Engineer: The target is bacterial small ribosomal subunit protein uS17: MERGRRKVRVGRVVSNKMDKTIVVSVEDFVRHPLYNKPVKRTKKFKAHDENNVCSIGDRVRIMETRPLSKDKRFRLVDVIEKVK
The starting antibody Fv, with each chain numbered sequentially, is: VH: QVQLVQSGAEVKKPGSSVKVSCKASGGTSKDVRYSWVRQAPGQGLEYLGYISQPIGFINYNEKFKGRVTITADKSTSTAYMELSSLRSEDTAVYYCARTDTVYTPNGEQKEVWGQGTMVTVSS VL: DVVMTQSPLSLPVTLGQPASISCRSSQSLVDSFGDTYLNWFQQRPGQSPRRLIYKASNRASGVPDRFSGSGSGTDFTLKISRVEAEDVGVYYCMQDLEFPETFGQGTKLEIK

Predicted structure:
């Protein structure tokens, strides 16, 4: 059984106002149901940032985890681009 | 630039544990990943897991079923990998690698590898 | 886990001639930003692995320009335009899109 496989996402931090929590905007492409061509879709995920290391605009890797709270299902893995 | 020096070779009995250290010297990056990879004699490379700092995120390859523990000590710039309940098939060279996770302007993550640590498990 | 399959596993080459190594992944290695999480590593005899190529086609710092990577989605190629004696060793493709990172079986390059 392959439970516990965890998806990694790359996105931009759009909020860091909550303690130990960032909101990450992730863009994906999905097939349009009528025109069968790729369409950009943006989703936001809450991720845990234990040490509050992220700034808005940072590009980060986040990994899916067990829910840490009702809405927080990801953890920060790496900062890969810093604003500044 | 950054150098990684690993602890020396070890000979262990089945059922025991081994802890390999990886000390970094040089380098100025704050956002780093320490990865552990092993290579059995004559075999390919197998990923064990990593720790990201300063974030503190740790991830383990489930293949090792809780036998691997990865830690780091920021004050000494040293990462550790401990493998418990050793078996003969754990005989391998264990490598650490340190990656600067923030991309350079060219999109590269700079990386350096330790010299490897031979761990021999013999009955 | 993502399965990485290399061919050939053994590659004897004449000095100065080109060499080509193929790698196939069991799933696409492209993320939503268009980055491809395919890497090539070189391991010379008795040495630690060294990253040659990142993001499918970019040479790591200090890697000679005779090394090039190409490919898309699931099919990738490492090329050496003119093999030199120092290129002897084992070459691994590796994916780092999904944990755990996984390596191909390795391709042993030898001078014949």
């Amino acid at each position: 059984m392959e439970r516990g496989r965890r998806k990694v996402r790359v996105g931009r931090v759009v909020s860091n106002k909550m303690d130990k929590t960032i909101v990450v905007s992730v863009e994906d492409f999905v097939r349009h149901p009528l025109y069968n061509k790729p369409v950009k879709r943006t989703k936001k995920f809450k991720a845990h940032d234990e040490n509050n290391v992220c700034s808005i605009g940072d590009r980060v890797r986040i990994m899916e985890t067990r829910p840490l709270s009702k809405d927080k299902r990801f953890r920060l893995v790496d900062v890969i681009e810093k604003v500044k | 630039q950054v150098q990684l020096v690993q602890s020396g070779a070890e000979v262990k009995k089945p059922g025991s544990s081994v802890k390999v250290s990886c000390k970094a010297s040089g380098g100025t990056s704050k956002d780093v990943r320490y990865s552990w990879v092993r290579q059995a004699p004559g075999q390919g490379l197998e990923y064990l897991g990593y720790i990201s700092q300063p974030i503190g995120f740790i991830n383990y390859n489930e293949k090792f079923k809780g036998r691997v523990t990865i830690t780091a000590d920021k004050s000494t710039s040293t990462a550790y990998m401990e493998l418990s309940s050793l078996r003969s098939e754990d005989t391998a060279v264990y490598y650490c690698a340190r990656t600067d996770t923030v991309y350079t302007p060219n999109g590269e993550q700079k990386e350096v590898w330790g010299q490897g640590t031979m761990v021999t498990v013999s009955s | 886990d993502v399965v990485m399959t290399q061919s050939p596993l053994s590659l004897p080459v004449t000095l100065g001639q080109p060499a080509s190594i193929s790698c196939r992944s069991s799933q696409s290695l492209v993320d939503s930003f268009g980055d491809t999480y395919l890497n090539w590593f070189q391991q010379r005899p008795g040495q630690s692995p060294r990253r040659l190529i990142y993001k499918a086609s970019n040479r790591a710092s200090g890697v000679p320009d005779r090394f090039s990577g190409s490919g898309s989605g699931t099919d990738f190629t490492l090329k050496i335009s003119r093999v030199e004696a120092e290129d002897v060793g084992v070459y691994y493709c590796m994916q780092d899109l999904e944990f755990p990172e996984t390596f191909g079986q390795g391709t042993k390059l030898e001078i014949k």

Analyst: Every structure and binding outcome here comes from computation rather than experiment.

Engineer: The first design is heavy S52->I + heavy T101->K + light D35->Q. Heavy S52 hydrogen-bonds to target D78 and the V77 backbone, heavy T101 touches target D78 and bonds to the V79 backbone, and light D35 forms a salt bridge with target R59. How does binding change?

Analyst: Predicted binding erodes sharply, and no reliable pose emerges. Removing several polar contacts at once may explain it, but no single mutation can be blamed.

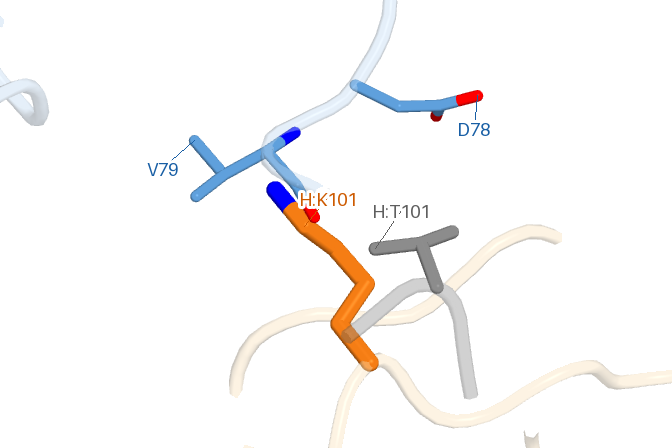
Heavy T101->K is laid onto the earlier pose near target D78 and V79, with the old side chain gray, the new one orange and target residues blue. Each close-up shows one of several predicted models, with close polar atoms joined by dashes; some don't hold up in repeat predictions, and the text doesn't count them.

Engineer: Heavy Y103 rests against target I80, and their backbones share a hydrogen bond. Does heavy Y103->M make a better binder?

Analyst: No, it's predicted to be about the same. Methionine keeps the backbone bond and touches target R59, suggesting that the aromatic ring is dispensable.

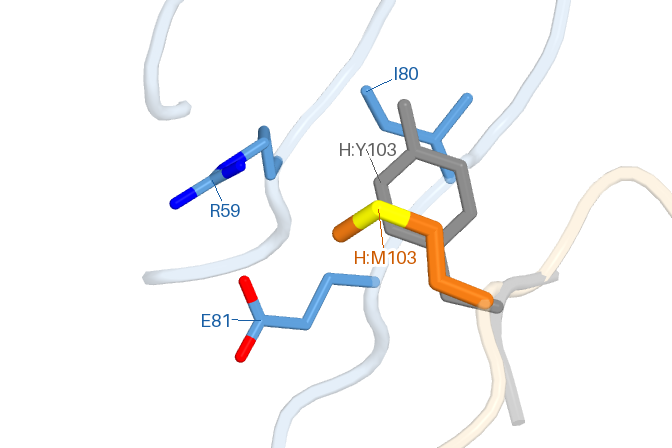
Heavy Y103->M is shown with target R59, I80 and E81.

Engineer: Next is heavy S52->D + light F33->P + light F99->V. The serine bonds to target V77 and D78, light F33 covers target V10, G11 and R59, and light F99 meets target M63. Improvement or liability?

Analyst: A large predicted liability, with no dependable pose. Aspartate might repel target D78, and losing both rings might cost hydrophobic contact, but these effects aren't separated.

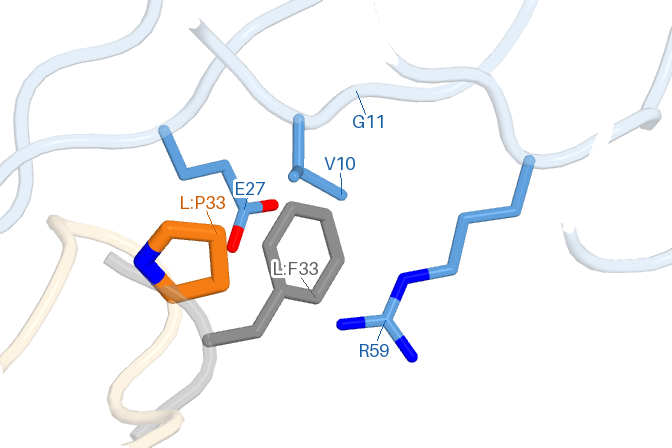
Light F33->P is laid onto the earlier pose beside target V10, G11, E27 and R59.

Engineer: Light D31 only grazes target V10 and R59. Is binding preserved with light D31->K?

Analyst: No, modelled binding is greatly reduced, and the pose is uncertain. So little contact hardly explains that, though a positive charge near target R59 could be repulsive.

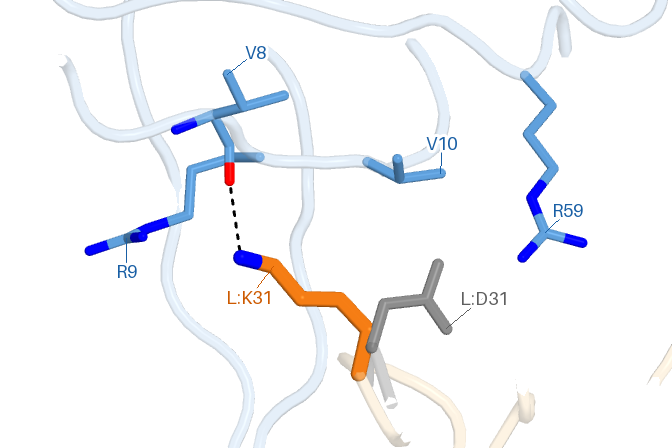
Light D31->K is shown with target V8, R9, V10 and R59.

Engineer: What does heavy P54->K + heavy T101->S + light F33->Y do? The proline's backbone bonds to target N51, the threonine engages target D78 and V79, and the phenylalanine covers target V10, G11 and R59.

Analyst: It leaves predicted binding about as is, so the start remains the baseline. Lysine keeps the backbone bond and reaches target V53. Tyrosine adds contact with target E27 and a bond to the S25 backbone, while serine has no stable partner. Gains and losses may cancel.

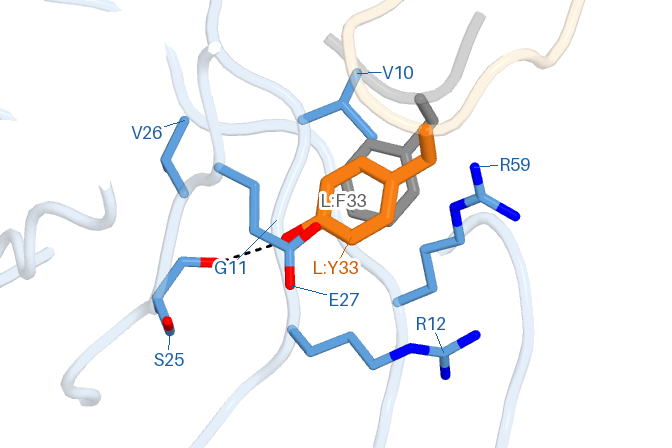
Light F33->Y is shown with target V10, G11, S25, E27 and R59.

Engineer: Heavy R33 forms a salt bridge with target D78 but lies near the like-charged target R61. Does heavy R33->W make a better binder?

Analyst: No, a far worse one in the prediction, with no trustworthy pose. The salt bridge probably outweighs the nearby repulsion, and tryptophan may also fit poorly.

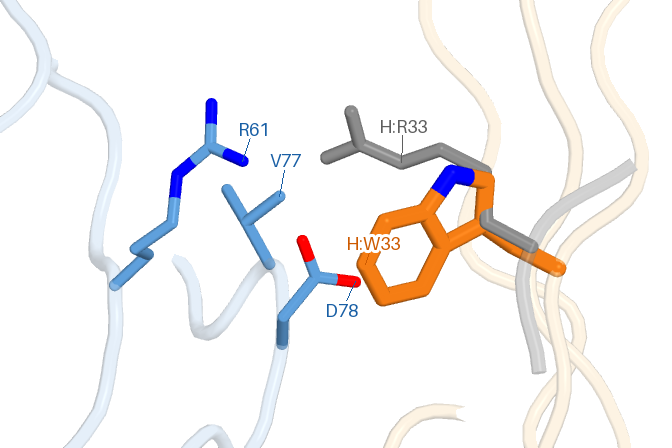
Heavy R33->W is laid onto the earlier pose near target R61, V77 and D78.

Engineer: Heavy I55 nestles against target L76 and D78, and its backbone bonds to target N51. Does heavy I55->M help, or is it a liability?

Analyst: It's a predicted liability. The pose is unresolved, so contacts can't say why, but methionine may be too long for this spot.

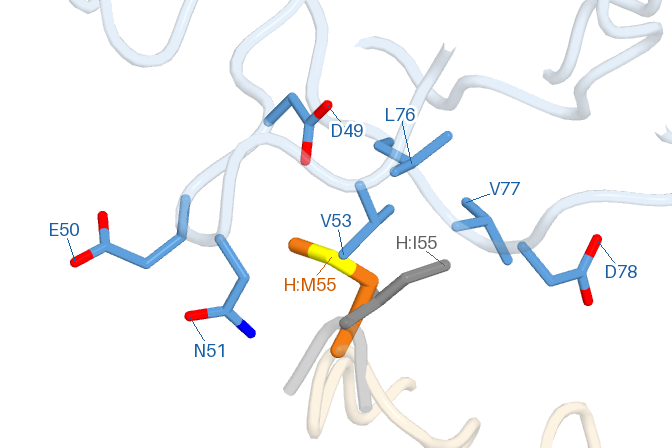
Heavy I55->M is shown with target N51, V53, L76 and D78.

Engineer: Heavy D31, in CDR-H1, makes a salt bridge with target K82. Is binding preserved with heavy D31->F?

Analyst: Preserved and improved, by prediction, and this becomes the baseline. The ring lies against target V53, V79 and K82. Covering two valines and perhaps the lysine's hydrocarbon stem seems to outweigh losing the salt bridge and some packing elsewhere.

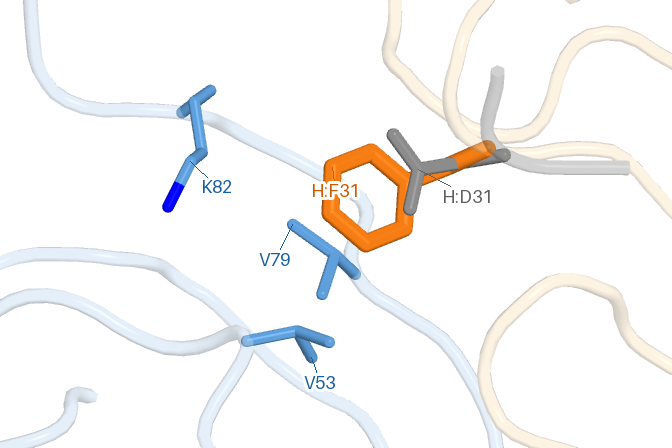
Heavy D31->F is shown with target V53, V79 and K82.

Engineer: Heavy Y50, in CDR-H2, leans on target V77. How does heavy Y50->F change binding?

Analyst: It boosts computed binding and joins heavy F31 in the baseline. The ring still meets target V77, while light F99 gains target V8 and R61, and light F33 regains target G11. Burying a hydroxyl costs its bonds with water, so removing it may let these surfaces settle together.

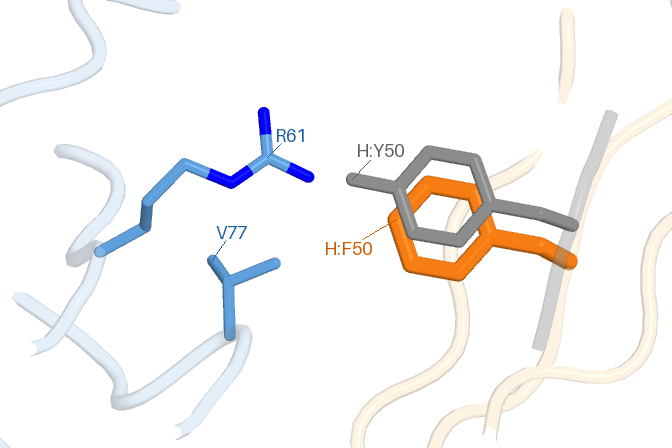
Heavy Y50->F is shown with target R61 and V77.

Engineer: Consider heavy F57->Y + heavy T101->V + light F33->D. Heavy F57 touches target M63, R75, L76 and V77, the threonine engages target D78 and V79, and light F33 covers target V10, G11 and R59. Is this a better binder?

Analyst: No, it's predicted to be far worse. Tyrosine keeps most contacts, while valine touches target V79, E81 and K82 without the threonine's hydrogen bond. Aspartate forms salt bridges with target R12 and R59, but leaves V10 and G11 and approaches the negative E27. The new bridges apparently don't cover the losses, though no mutation is isolated.

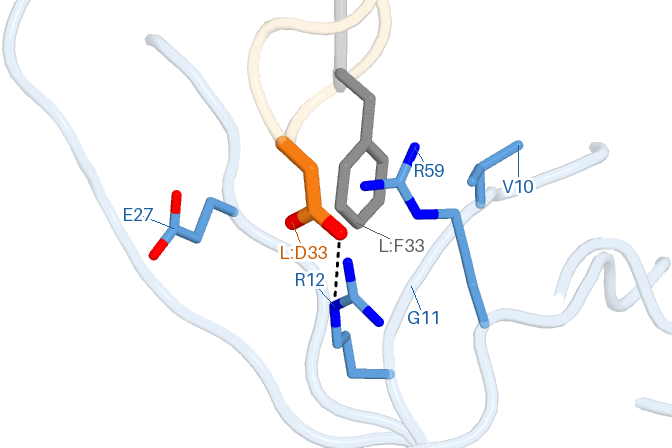
Light F33->D is shown with target V10, G11, R12, E27 and R59.

Engineer: Heavy Y103 holds target I80 through packing and a backbone bond. Is heavy Y103->V an improvement or a liability?

Analyst: Neither; it's predicted to be neutral and isn't carried forward. Valine loses the packing but keeps the bond. As with methionine, the main chain appears to do the work.

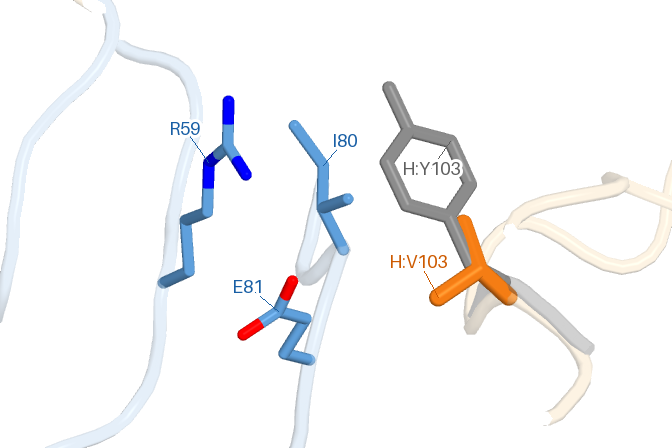
Heavy Y103->V is shown with target R59, I80 and E81.

Engineer: In the baseline, heavy I55 sits against target L76 and D78. Does binding hold up with heavy I55->Y?

Analyst: No, predicted binding drops steeply, with no convincing pose. Together with the methionine result, that suggests there is little room for a longer or bulkier side chain.

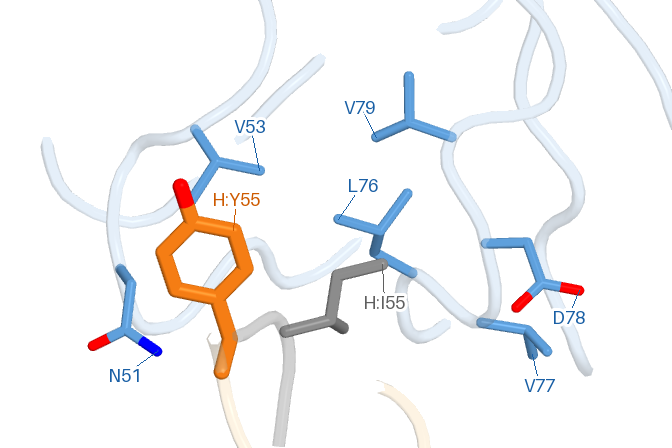
Heavy I55->Y is shown with target N51, V53, L76 and D78.

Engineer: Now take heavy P54->Y + heavy I55->V + light F99->L. The proline's backbone bonds to target N51, the isoleucine meets target L76 and D78, and the phenylalanine touches target V8, R61, M63 and V77. What happens to binding?

Analyst: Modelled binding improves, and all three enter the baseline. Tyrosine keeps the backbone bond and adds target V53, valine retains target L76, and leucine retains target V8, M63 and V77. Light E98 gains a bond to the target V8 backbone, while heavy S52 loses its bonds to the target. Smaller side chains and a new ring contact may improve the fit, but the credit belongs to the set.

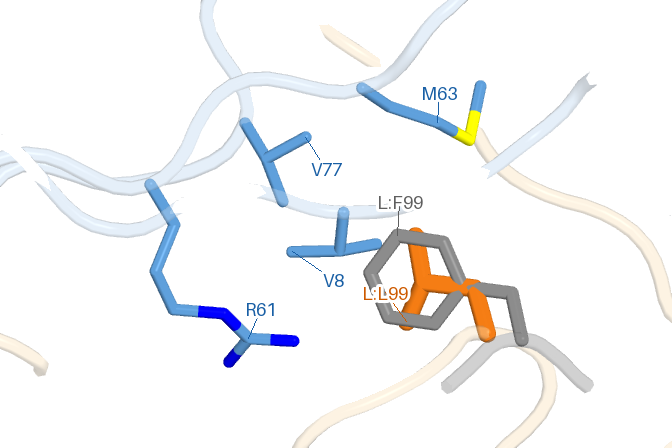
Light F99->L is shown with target V8, R61, M63 and V77.

Engineer: Heavy F57 lies across target M63, R75 and V77. Does heavy F57->L make a better binder?

Analyst: No, the prediction is much the same, so phenylalanine stays. Leucine reaches the same residues, although some packing elsewhere slips. A sizeable hydrophobic side chain seems sufficient.

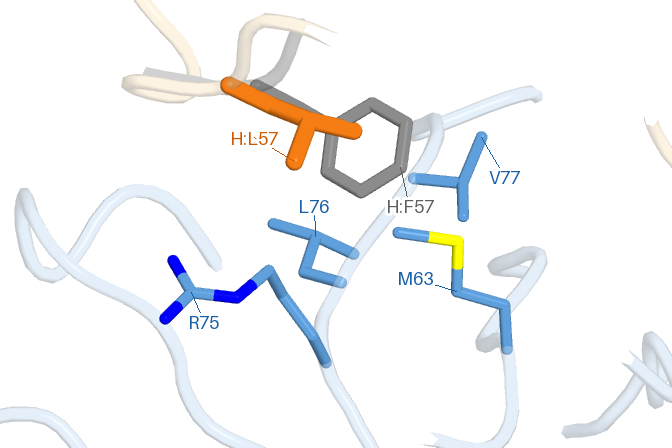
Heavy F57->L is shown with target M63, R75, L76 and V77.

Engineer: Heavy T101, in CDR-H3, touches target D78 and bonds to the V79 backbone. Does heavy T101->S alone help or hurt?

Analyst: It hurts predicted binding. Serine only brushes target V79, and heavy F31, F50 and Y103 each lose some packing. Threonine's methyl group probably fills space and orients the hydroxyl. In the earlier design with this serine, the accompanying mutations may have masked the cost.

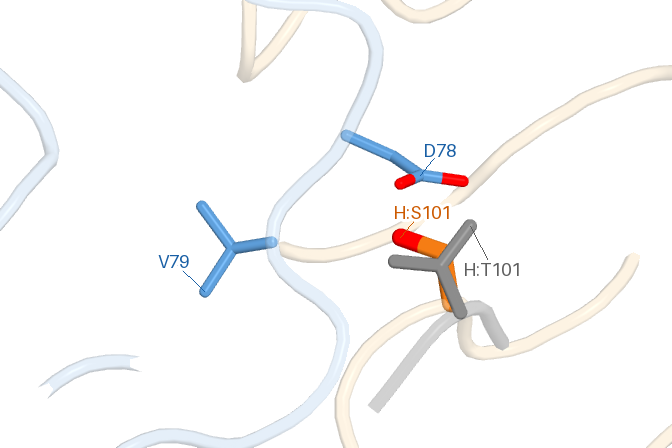
Heavy T101->S is shown with target D78 and V79.

Engineer: Heavy T104 has no consistent contact with the target. Is binding preserved with heavy T104->R?

Analyst: No, it's predicted to fall. Arginine forms a salt bridge with target E81 and bonds to the G57 and K82 backbones, but approaches the positive target R12 and R59. Heavy Y103 also loses its backbone bond and packing with target I80. Repulsion and a displaced loop are plausible causes.

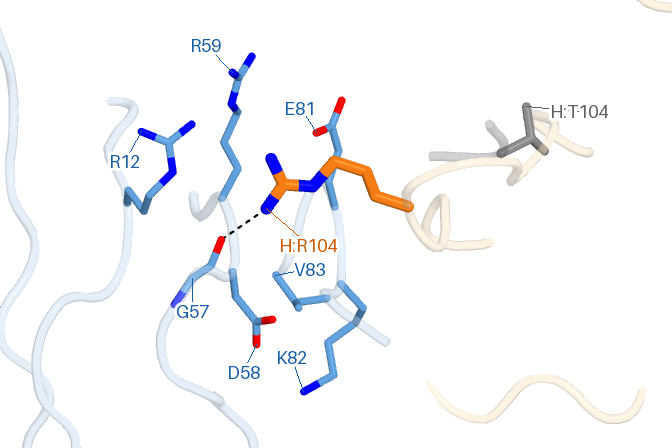
Heavy T104->R is shown near target R12, G57, R59, E81 and K82, with the old binder laid onto the new pose.

Engineer: Which design is best overall?

Analyst: The one carrying heavy D31->F + heavy Y50->F + heavy P54->Y + heavy I55->V + light F99->L. It is predicted to bind far better than the start, with a confidently modelled interface. Its sequence is: VH: QVQLVQSGAEVKKPGSSVKVSCKASGGTSKFVRYSWVRQAPGQGLEYLGFISQYVGFINYNEKFKGRVTITADKSTSTAYMELSSLRSEDTAVYYCARTDTVYTPNGEQKEVWGQGTMVTVSS VL: DVVMTQSPLSLPVTLGQPASISCRSSQSLVDSFGDTYLNWFQQRPGQSPRRLIYKASNRASGVPDRFSGSGSGTDFTLKISRVEAEDVGVYYCMQDLELPETFGQGTKLEIK

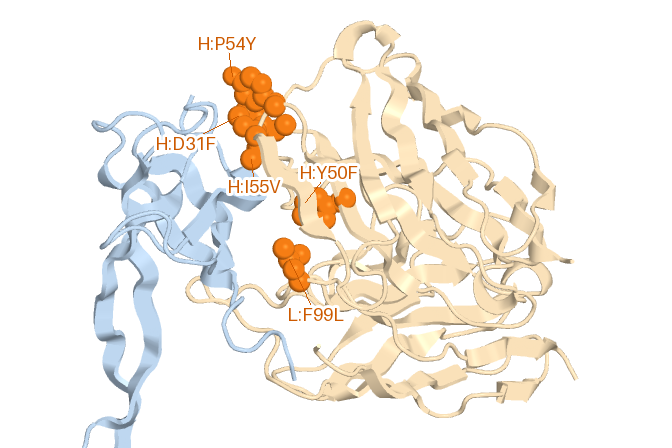
The whole final complex shows the target in pale blue and the binder in pale orange, with side chains that differ from the start as orange spheres.

Engineer: What does this target want from a binder?

Analyst: The predictions favor hydrophobic cover over its strands and neighboring loops: heavy F31 on target V53, V79 and K82, heavy F50 on target V77, and phenylalanine or leucine at heavy 57 on target M63, R75 and V77. Heavy 55 suits a compact, branched side chain against target L76. Rings at heavy 54 and light 33, and leucine at light 99, also fit, though that evidence comes only from combined mutations.

Among polar contacts, they favor heavy R33 paired with target D78, threonine at heavy 101, and the backbone bond from heavy 103 to target I80, where the side chain can vary. They disfavor long or bulky residues at heavy 55, trading heavy R33 for tryptophan, and adding positive charge near target R59 at light 31 or heavy 104.